# Fitting a helical minibinder to an SCP2 domain

A binder for this site on an SCP2 domain-containing protein from Aeribacillus faces a mixed chemical problem. The target's helices expose leucines and phenylalanines, which favor burial, close to serines, lysines and arginines, which need water or polar partners.

Target sequence: MFDFLLEKANDHHFLKPLFPARPMFIAFEFGQSIYCYQLDLEGLRRVDGNIESIDVKIIGNEEQMEELITGQLKLQQLMKLKAVKVEGRFRDILRLESVLSLLA

The starting binder had 87 residues and met the target with its first and third helices.

Starting sequence: SKEEEEEEVLKELGKILSTLKEVAKMIEKGKYSKKARKLLYKAIRLALKFAKKGVEDAYSISKYLIKAILNFIKSKGFDVSEIEKLV

Computed backbone of the complex, before any changes:
Amino acid sequence: MFDFLLEKANDHHFLKPLFPARPMFIAFEFGQSIYCYQLDLEGLRRVDGNIESIDVKIIGNEEQMEELITGQLKLQQLMKLKAVKVEGRFRDILRLESVLSLLA
Amino acid sequence: SKEEEEEEVLKELGKILSTLKEVAKMIEKGKYSKKARKLLYKAIRLALKFAKKGVEDAYSISKYLIKAILNFIKSKGFDVSEIEKLV
């Protein structure tokens, strides 16, 4: 599921202007699983375990995460429906929404 | 409320994203048409609304998105100088 996201992000070089110079840490949490990623100028990559400093955390169920990752539903739609909980600074949420939308 | 304002900003950003994805699809097919250019102008107009409302973060992200697409169009060999000066 999430490995597909890594391949898409790293293959789309025109997305580089959206990649932050300071690393942005993203967590997707569903069930008892947490998947963490680092986004920076070199692209998007998975990082291990619990990171103490998460910039954006998205909490939901596995189906909602798949819908988001595949682009079937946009992050804004899931948030408006209260289907996911999103924690983070609004600037970081805007950036993540843009990256996810363009990858799908 | 602040939450309602943020939801509206995200919705408006979504319009820009949809517009730029349509352009990207056309460019992937090798078509930098009048329609693609009109969609780029639309995205710029929508982004400028964020600047007028003082929504700095959304304006900044919108500019990055437009610049990303312009770079993509240039990478396919098309001249974007007319539109690039508007961003």

All structures and binding outcomes here were computed, and none was measured. Each round compared a variant with the reference, meaning the best design up to that point.

## Round 1: Asp57 to Glu and Leu65 to Tyr

In the binder's third helix, Asp57 formed a salt bridge with target Arg91, while Leu65 lay against target Leu18 and Ser98. Next to the reference, the double variant was predicted to bind far worse. It could not be placed reliably on the target. A bulky tyrosine may have crowded the interface, but either substitution could have been responsible.

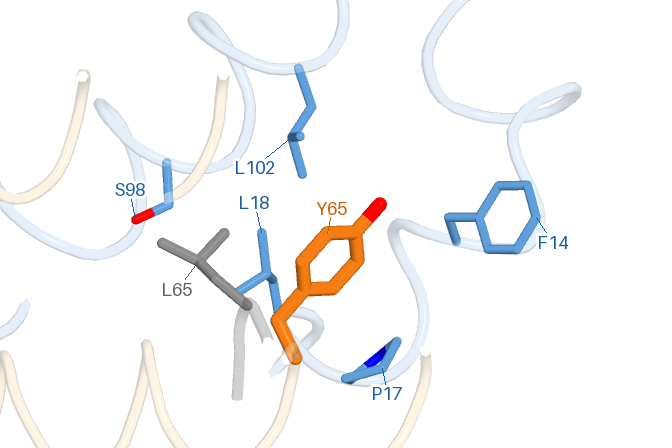
Binder Leu65 to Tyr, with the old side chain gray, the new one orange, and target residues including Leu18, Ser98 and Leu102 blue. These views use one predicted model apiece and draw its polar contacts as dashes; the text follows the consensus of the predictions, so the two can differ.

## Round 2: Leu17 to Tyr

Leu17, in the binder's first helix, nestled against target Ser98, Ser101 and Leu102. The computed verdict on tyrosine was an impaired binder. No dependable binding geometry emerged, perhaps because the ring needed more room than leucine.

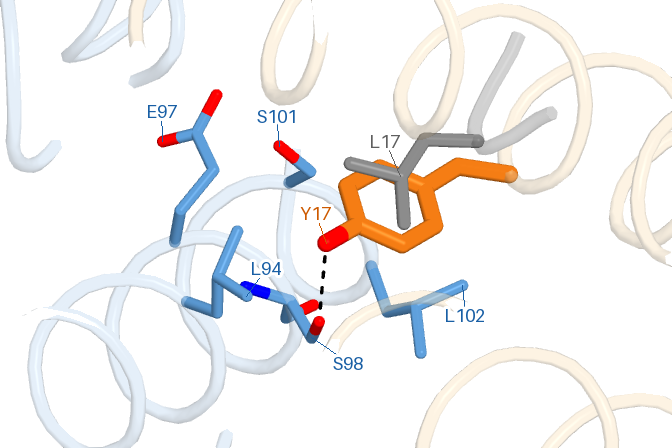
Binder Leu17 to Tyr beside target Ser98, Ser101 and Leu102.

## Round 3: Lys21 to Glu and Ala58 to Ser

The binder's first-helix Lys21 hydrogen-bonded to the backbone of target Ser101, close to the like charge of target Lys74. Its third-helix Ala58 grazed target Leu94. With both replaced, the modelled interaction lost strength.

Glu21 formed a salt bridge with target Lys74 in place of the backbone bond, Ser58 had no consistent partner, and contacts shifted elsewhere. The new charge pair apparently could not offset the other changes.

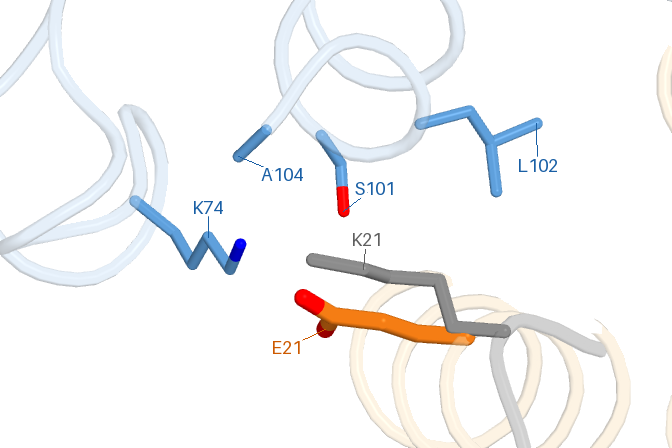
Binder Lys21 to Glu near target Lys74 and Ser101.

## Round 4: Val9 to Leu and Lys21 to Asp

Val9, in the binder's first helix, rested on target Phe90, while binder Lys21 bonded to the target backbone. Together, the substitutions yielded a much looser predicted binder. Its position was too uncertain for contacts to explain the loss.

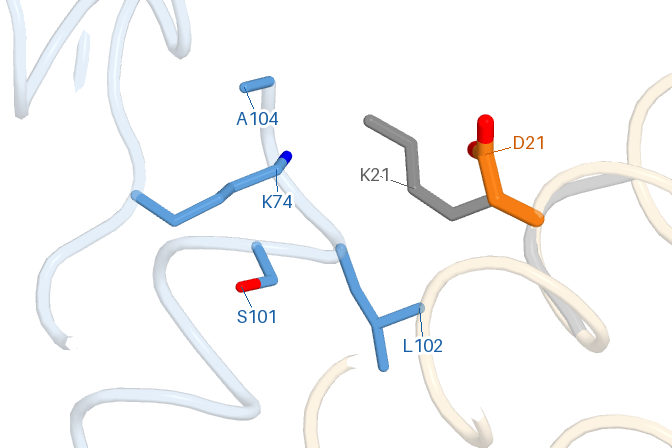
Binder Lys21 to Asp, overlaid on the reference pose, near target Lys74 and Ser101.

## Round 5: Val9 to Leu

This time binder Val9, the neighbor of target Phe90, changed alone. Leucine left the design a weaker binder in the prediction. It still touched Phe90, but binder Glu7 lost its salt bridge to target Lys82, so the larger side chain may have nudged the helix. The steeper drop in round 4 suggested that Asp21 had added its own cost.

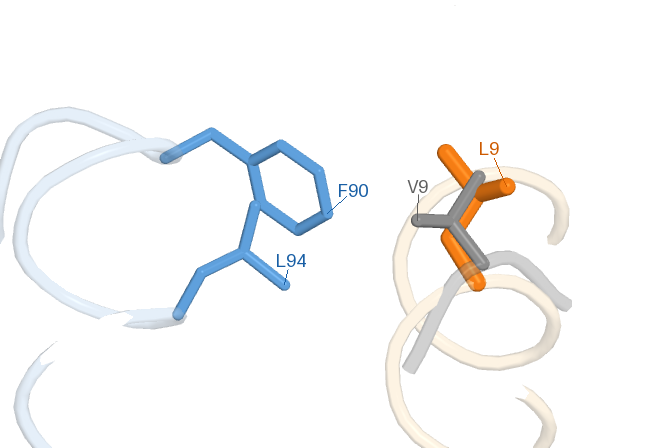
Binder Val9 to Leu beside target Phe90 and Leu94.

## Round 6: Glu6 to Asp

Glu6, one turn earlier in the binder's first helix, also leaned on target Phe90. Shortening it had essentially no computed effect on binding. Aspartate kept the contact, suggesting that glutamate's extra reach was unnecessary.

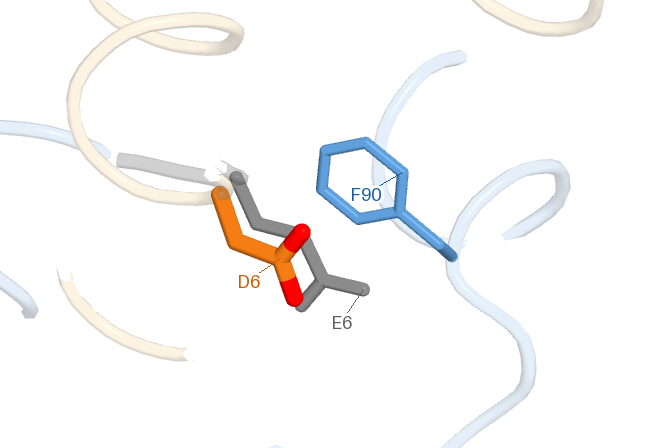
Binder Glu6 to Asp beside target Phe90.

## Round 7: Glu3 to Gln and Asp57 to Thr

Both substitutions removed a charge from the binder: first-helix Glu3 had paired with target Lys82, and Asp57 with target Arg91. Compared with the reference, the variant was expected to bind much worse. No trustworthy complex emerged. Neutral side chains cannot form those salt bridges, a plausible cause, though the two effects were not separated.

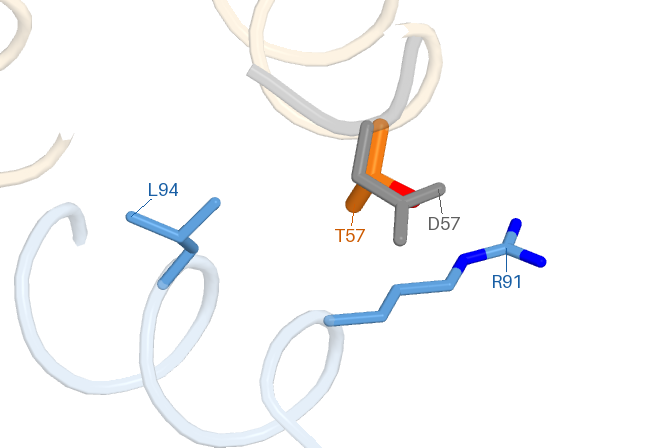
Binder Asp57 to Thr near target Arg91 and Leu94.

## Round 8: Leu10 to Val and Ala68 to Met

The binder's first-helix Leu10 sat among target Met79, Phe90, Leu94 and Glu97, and its third-helix Ala68 met target Pro17. The predicted verdict was a severely impaired binder, with no reliable placement. Valine may have left a hollow, methionine may have been too large, or both.

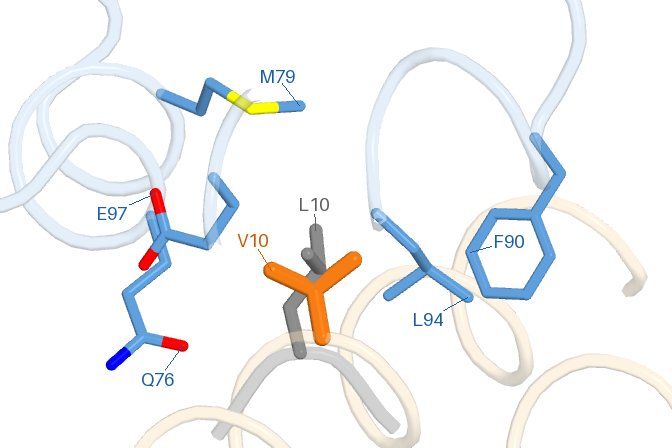
Binder Leu10 to Val among target Met79, Phe90, Leu94 and Glu97.

## Round 9: Glu3 to Arg

This substitution reversed the charge of binder Glu3, a partner of target Lys82. The modelled interaction kept roughly the strength of the reference. Arg3 lay against target Met79 and binder Ala68 reached target Leu18, while both salt bridges to Lys82 disappeared. Those bridges seemed replaceable, pointing toward position 57 as the likelier trouble in round 7.

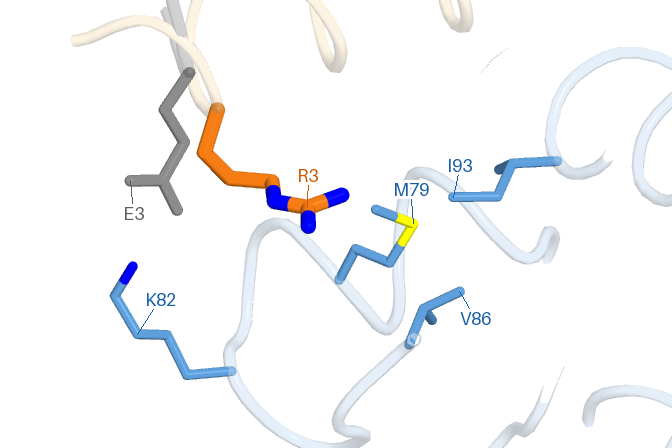
Binder Glu3 to Arg near target Met79 and Lys82.

## Round 10: Glu56 to Lys

Glu56, in the binder's third helix, had no lasting contact with the target. Lysine yielded a binder predicted to be about equivalent to the reference. It found no partner either, which probably explained the tolerance. Elsewhere, binder Ser18 gained a hydrogen bond to target Lys74.

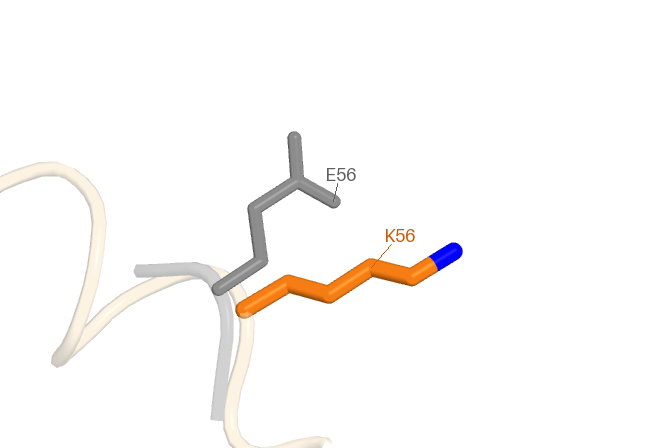
Binder Glu56 to Lys, with no target residue near enough to draw.

## Round 11: Asp57 to Phe

Binder Asp57 both lay against target Arg91 and complemented its charge. An aromatic ring in its place left a weaker predicted binder. The geometry was uncertain, but every replacement at this position had appeared in a losing variant, suggesting that aspartate's charge and short reach both mattered.

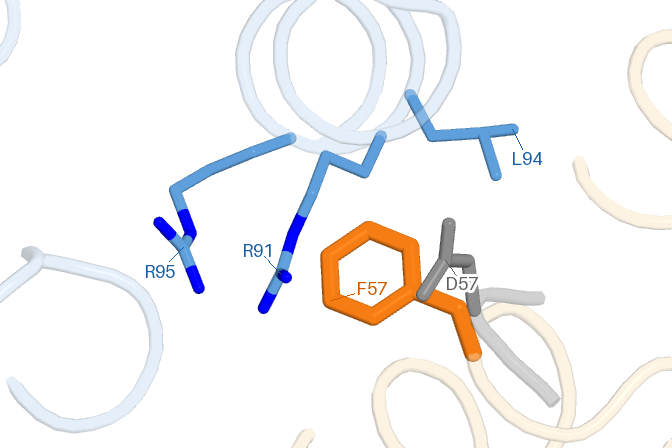
Binder Asp57 to Phe near target Arg91, Leu94 and Arg95.

## Round 12: Lys11 to Gln

Lys11, in the binder's first helix, only brushed target Gln76. The computed effect of glutamine was neutral. Its contact was just as marginal, and binder Glu3 lost its bridge to target Lys82, again at no apparent cost.

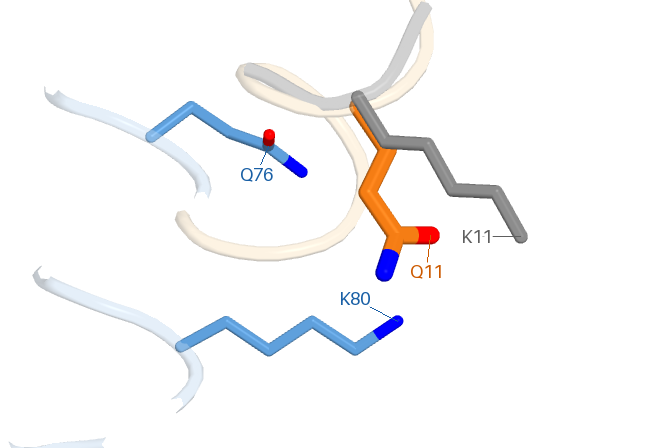
Binder Lys11 to Gln near target Gln76 and Lys80.

## Round 13: Tyr64 to Leu

Tyr64, in the binder's third helix, rested against target Leu18. Next to the reference, the leucine variant was predicted to bind far better, and it became the new reference.

Leu64 settled against target Pro17, and binder Ala68 reached target Phe14. Binder Ser18 and Ser60 gained hydrogen bonds to target Lys74 and Arg91, respectively, although both bridges to target Lys82 were lost. The smaller hydrophobic side chain probably let the helices seat more snugly.

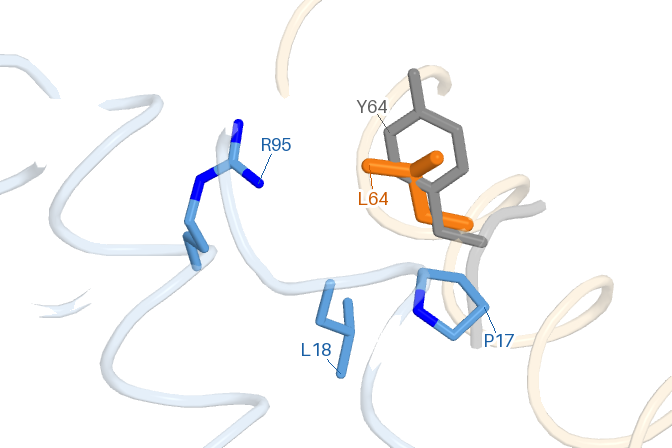
Binder Tyr64 to Leu beside target Pro17, Leu18 and Arg95.

## Round 14: Glu7 to Asp and Ser60 to Asp

The binder's first-helix Glu7 now only skimmed target Gln76, while its third-helix Ser60 hydrogen-bonded to target Arg91. The computed verdict was an improved binder, and both substitutions were carried forward.

Asp7 hydrogen-bonded to Gln76, and Asp60 lay against Arg91 in a salt bridge. Short acidic side chains seemed to suit these hydrogen-bond donors, though neither substitution could be credited alone.

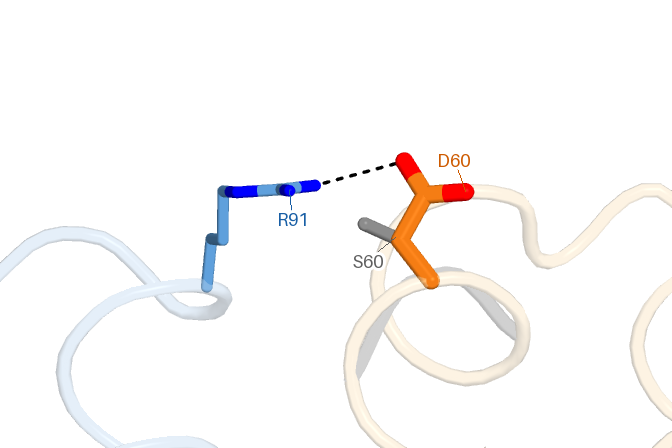
Binder Ser60 to Asp beside target Arg91.

## Round 15: Asp60 to Glu

This substitution lengthened binder Asp60, the new charge partner of target Arg91. The predicted interaction held about the same strength, so the reference kept aspartate. Glu60 made only glancing contact with Arg91, suggesting that this salt bridge was not essential.

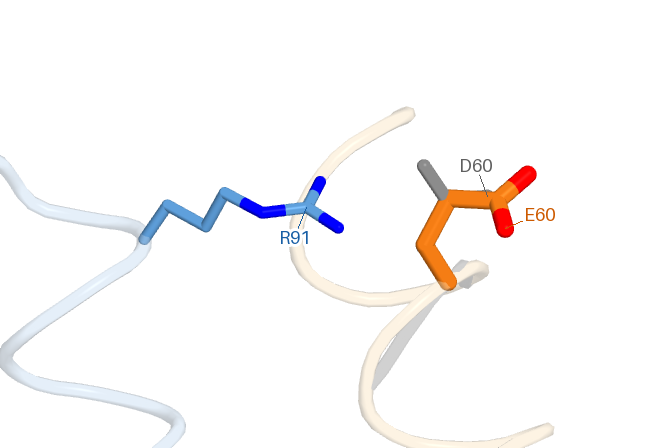
Binder Asp60 to Glu beside target Arg91.

## Round 16: Ser18 to Asp and Leu65 to Ser

In this reference, the binder's first-helix Ser18 hardly reached target Lys74, and its Leu65 touched target Leu18, Ser98 and Leu102. The pair yielded a tighter predicted binder and was kept.

Asp18 formed a salt bridge with target Lys74, and Ser65 hydrogen-bonded to target Ser98. Binder Leu17 gained contact with target Glu97, as did binder Ala68 with target Leu15, while binder Lys21 lost its backbone bond. Charge pairing, reduced bulk or the polar match between serines could each have contributed.

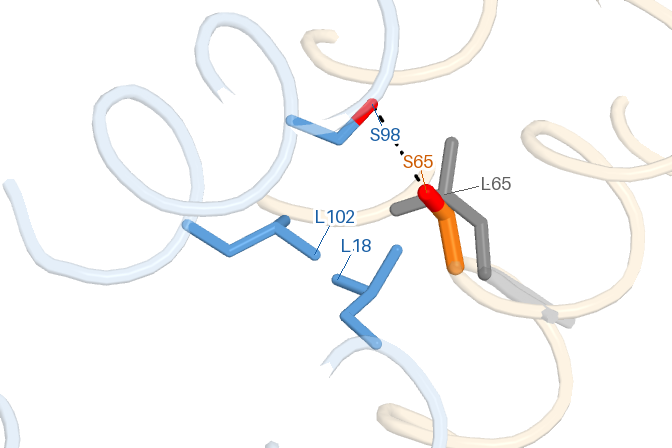
Binder Leu65 to Ser beside target Leu18, Ser98 and Leu102.

## The resulting design

The round 16 variant was the best overall, carrying Glu7 to Asp, Ser18 to Asp, Ser60 to Asp, Tyr64 to Leu and Leu65 to Ser. It was predicted to bind far better than the start, with a confidently modelled interface in which binder Asp7 also paired with target Lys80.

Final sequence: SKEEEEDEVLKELGKILDTLKEVAKMIEKGKYSKKARKLLYKAIRLALKFAKKGVEDAYDISKLSIKAILNFIKSKGFDVSEIEKLV

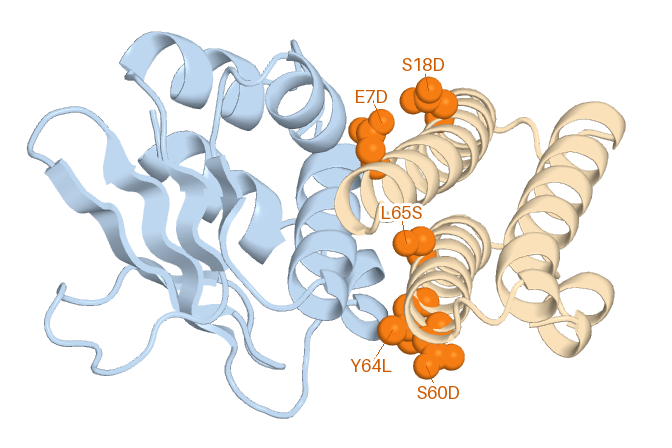
The final complex, with the target pale blue, the binder pale orange and side chains that differ from the start as orange spheres.

## What this target wants

The predictions favored a core of modestly sized hydrophobic side chains. The binder's Val9, Leu10, Leu13 and Leu17 covered the target helix from Phe90 to Leu102, joined by binder Ile61. Its Leu64, Ala68 and Phe72 covered the target patch from Phe14 to Leu18, with leucine at 64 giving the only gain traced to a single substitution.

Around that core, they favored short polar partners: binder Asp57 and, less strictly, Asp60 for target Arg91, Asp7 for target Gln76 and Lys80, Asp18 for target Lys74, and Ser65 for target Ser98. The last four arrived in pairs, leaving their individual worth uncertain. Binder positions 3, 6, 11 and 56 tolerated the single changes tried.

The predictions argued against tyrosine at binder positions 17 and 64, leucine at 9, and replacing Asp57. On the weaker evidence of paired substitutions, they also disfavored an acid at 21, a smaller residue at 10, and added bulk at 65 or 68.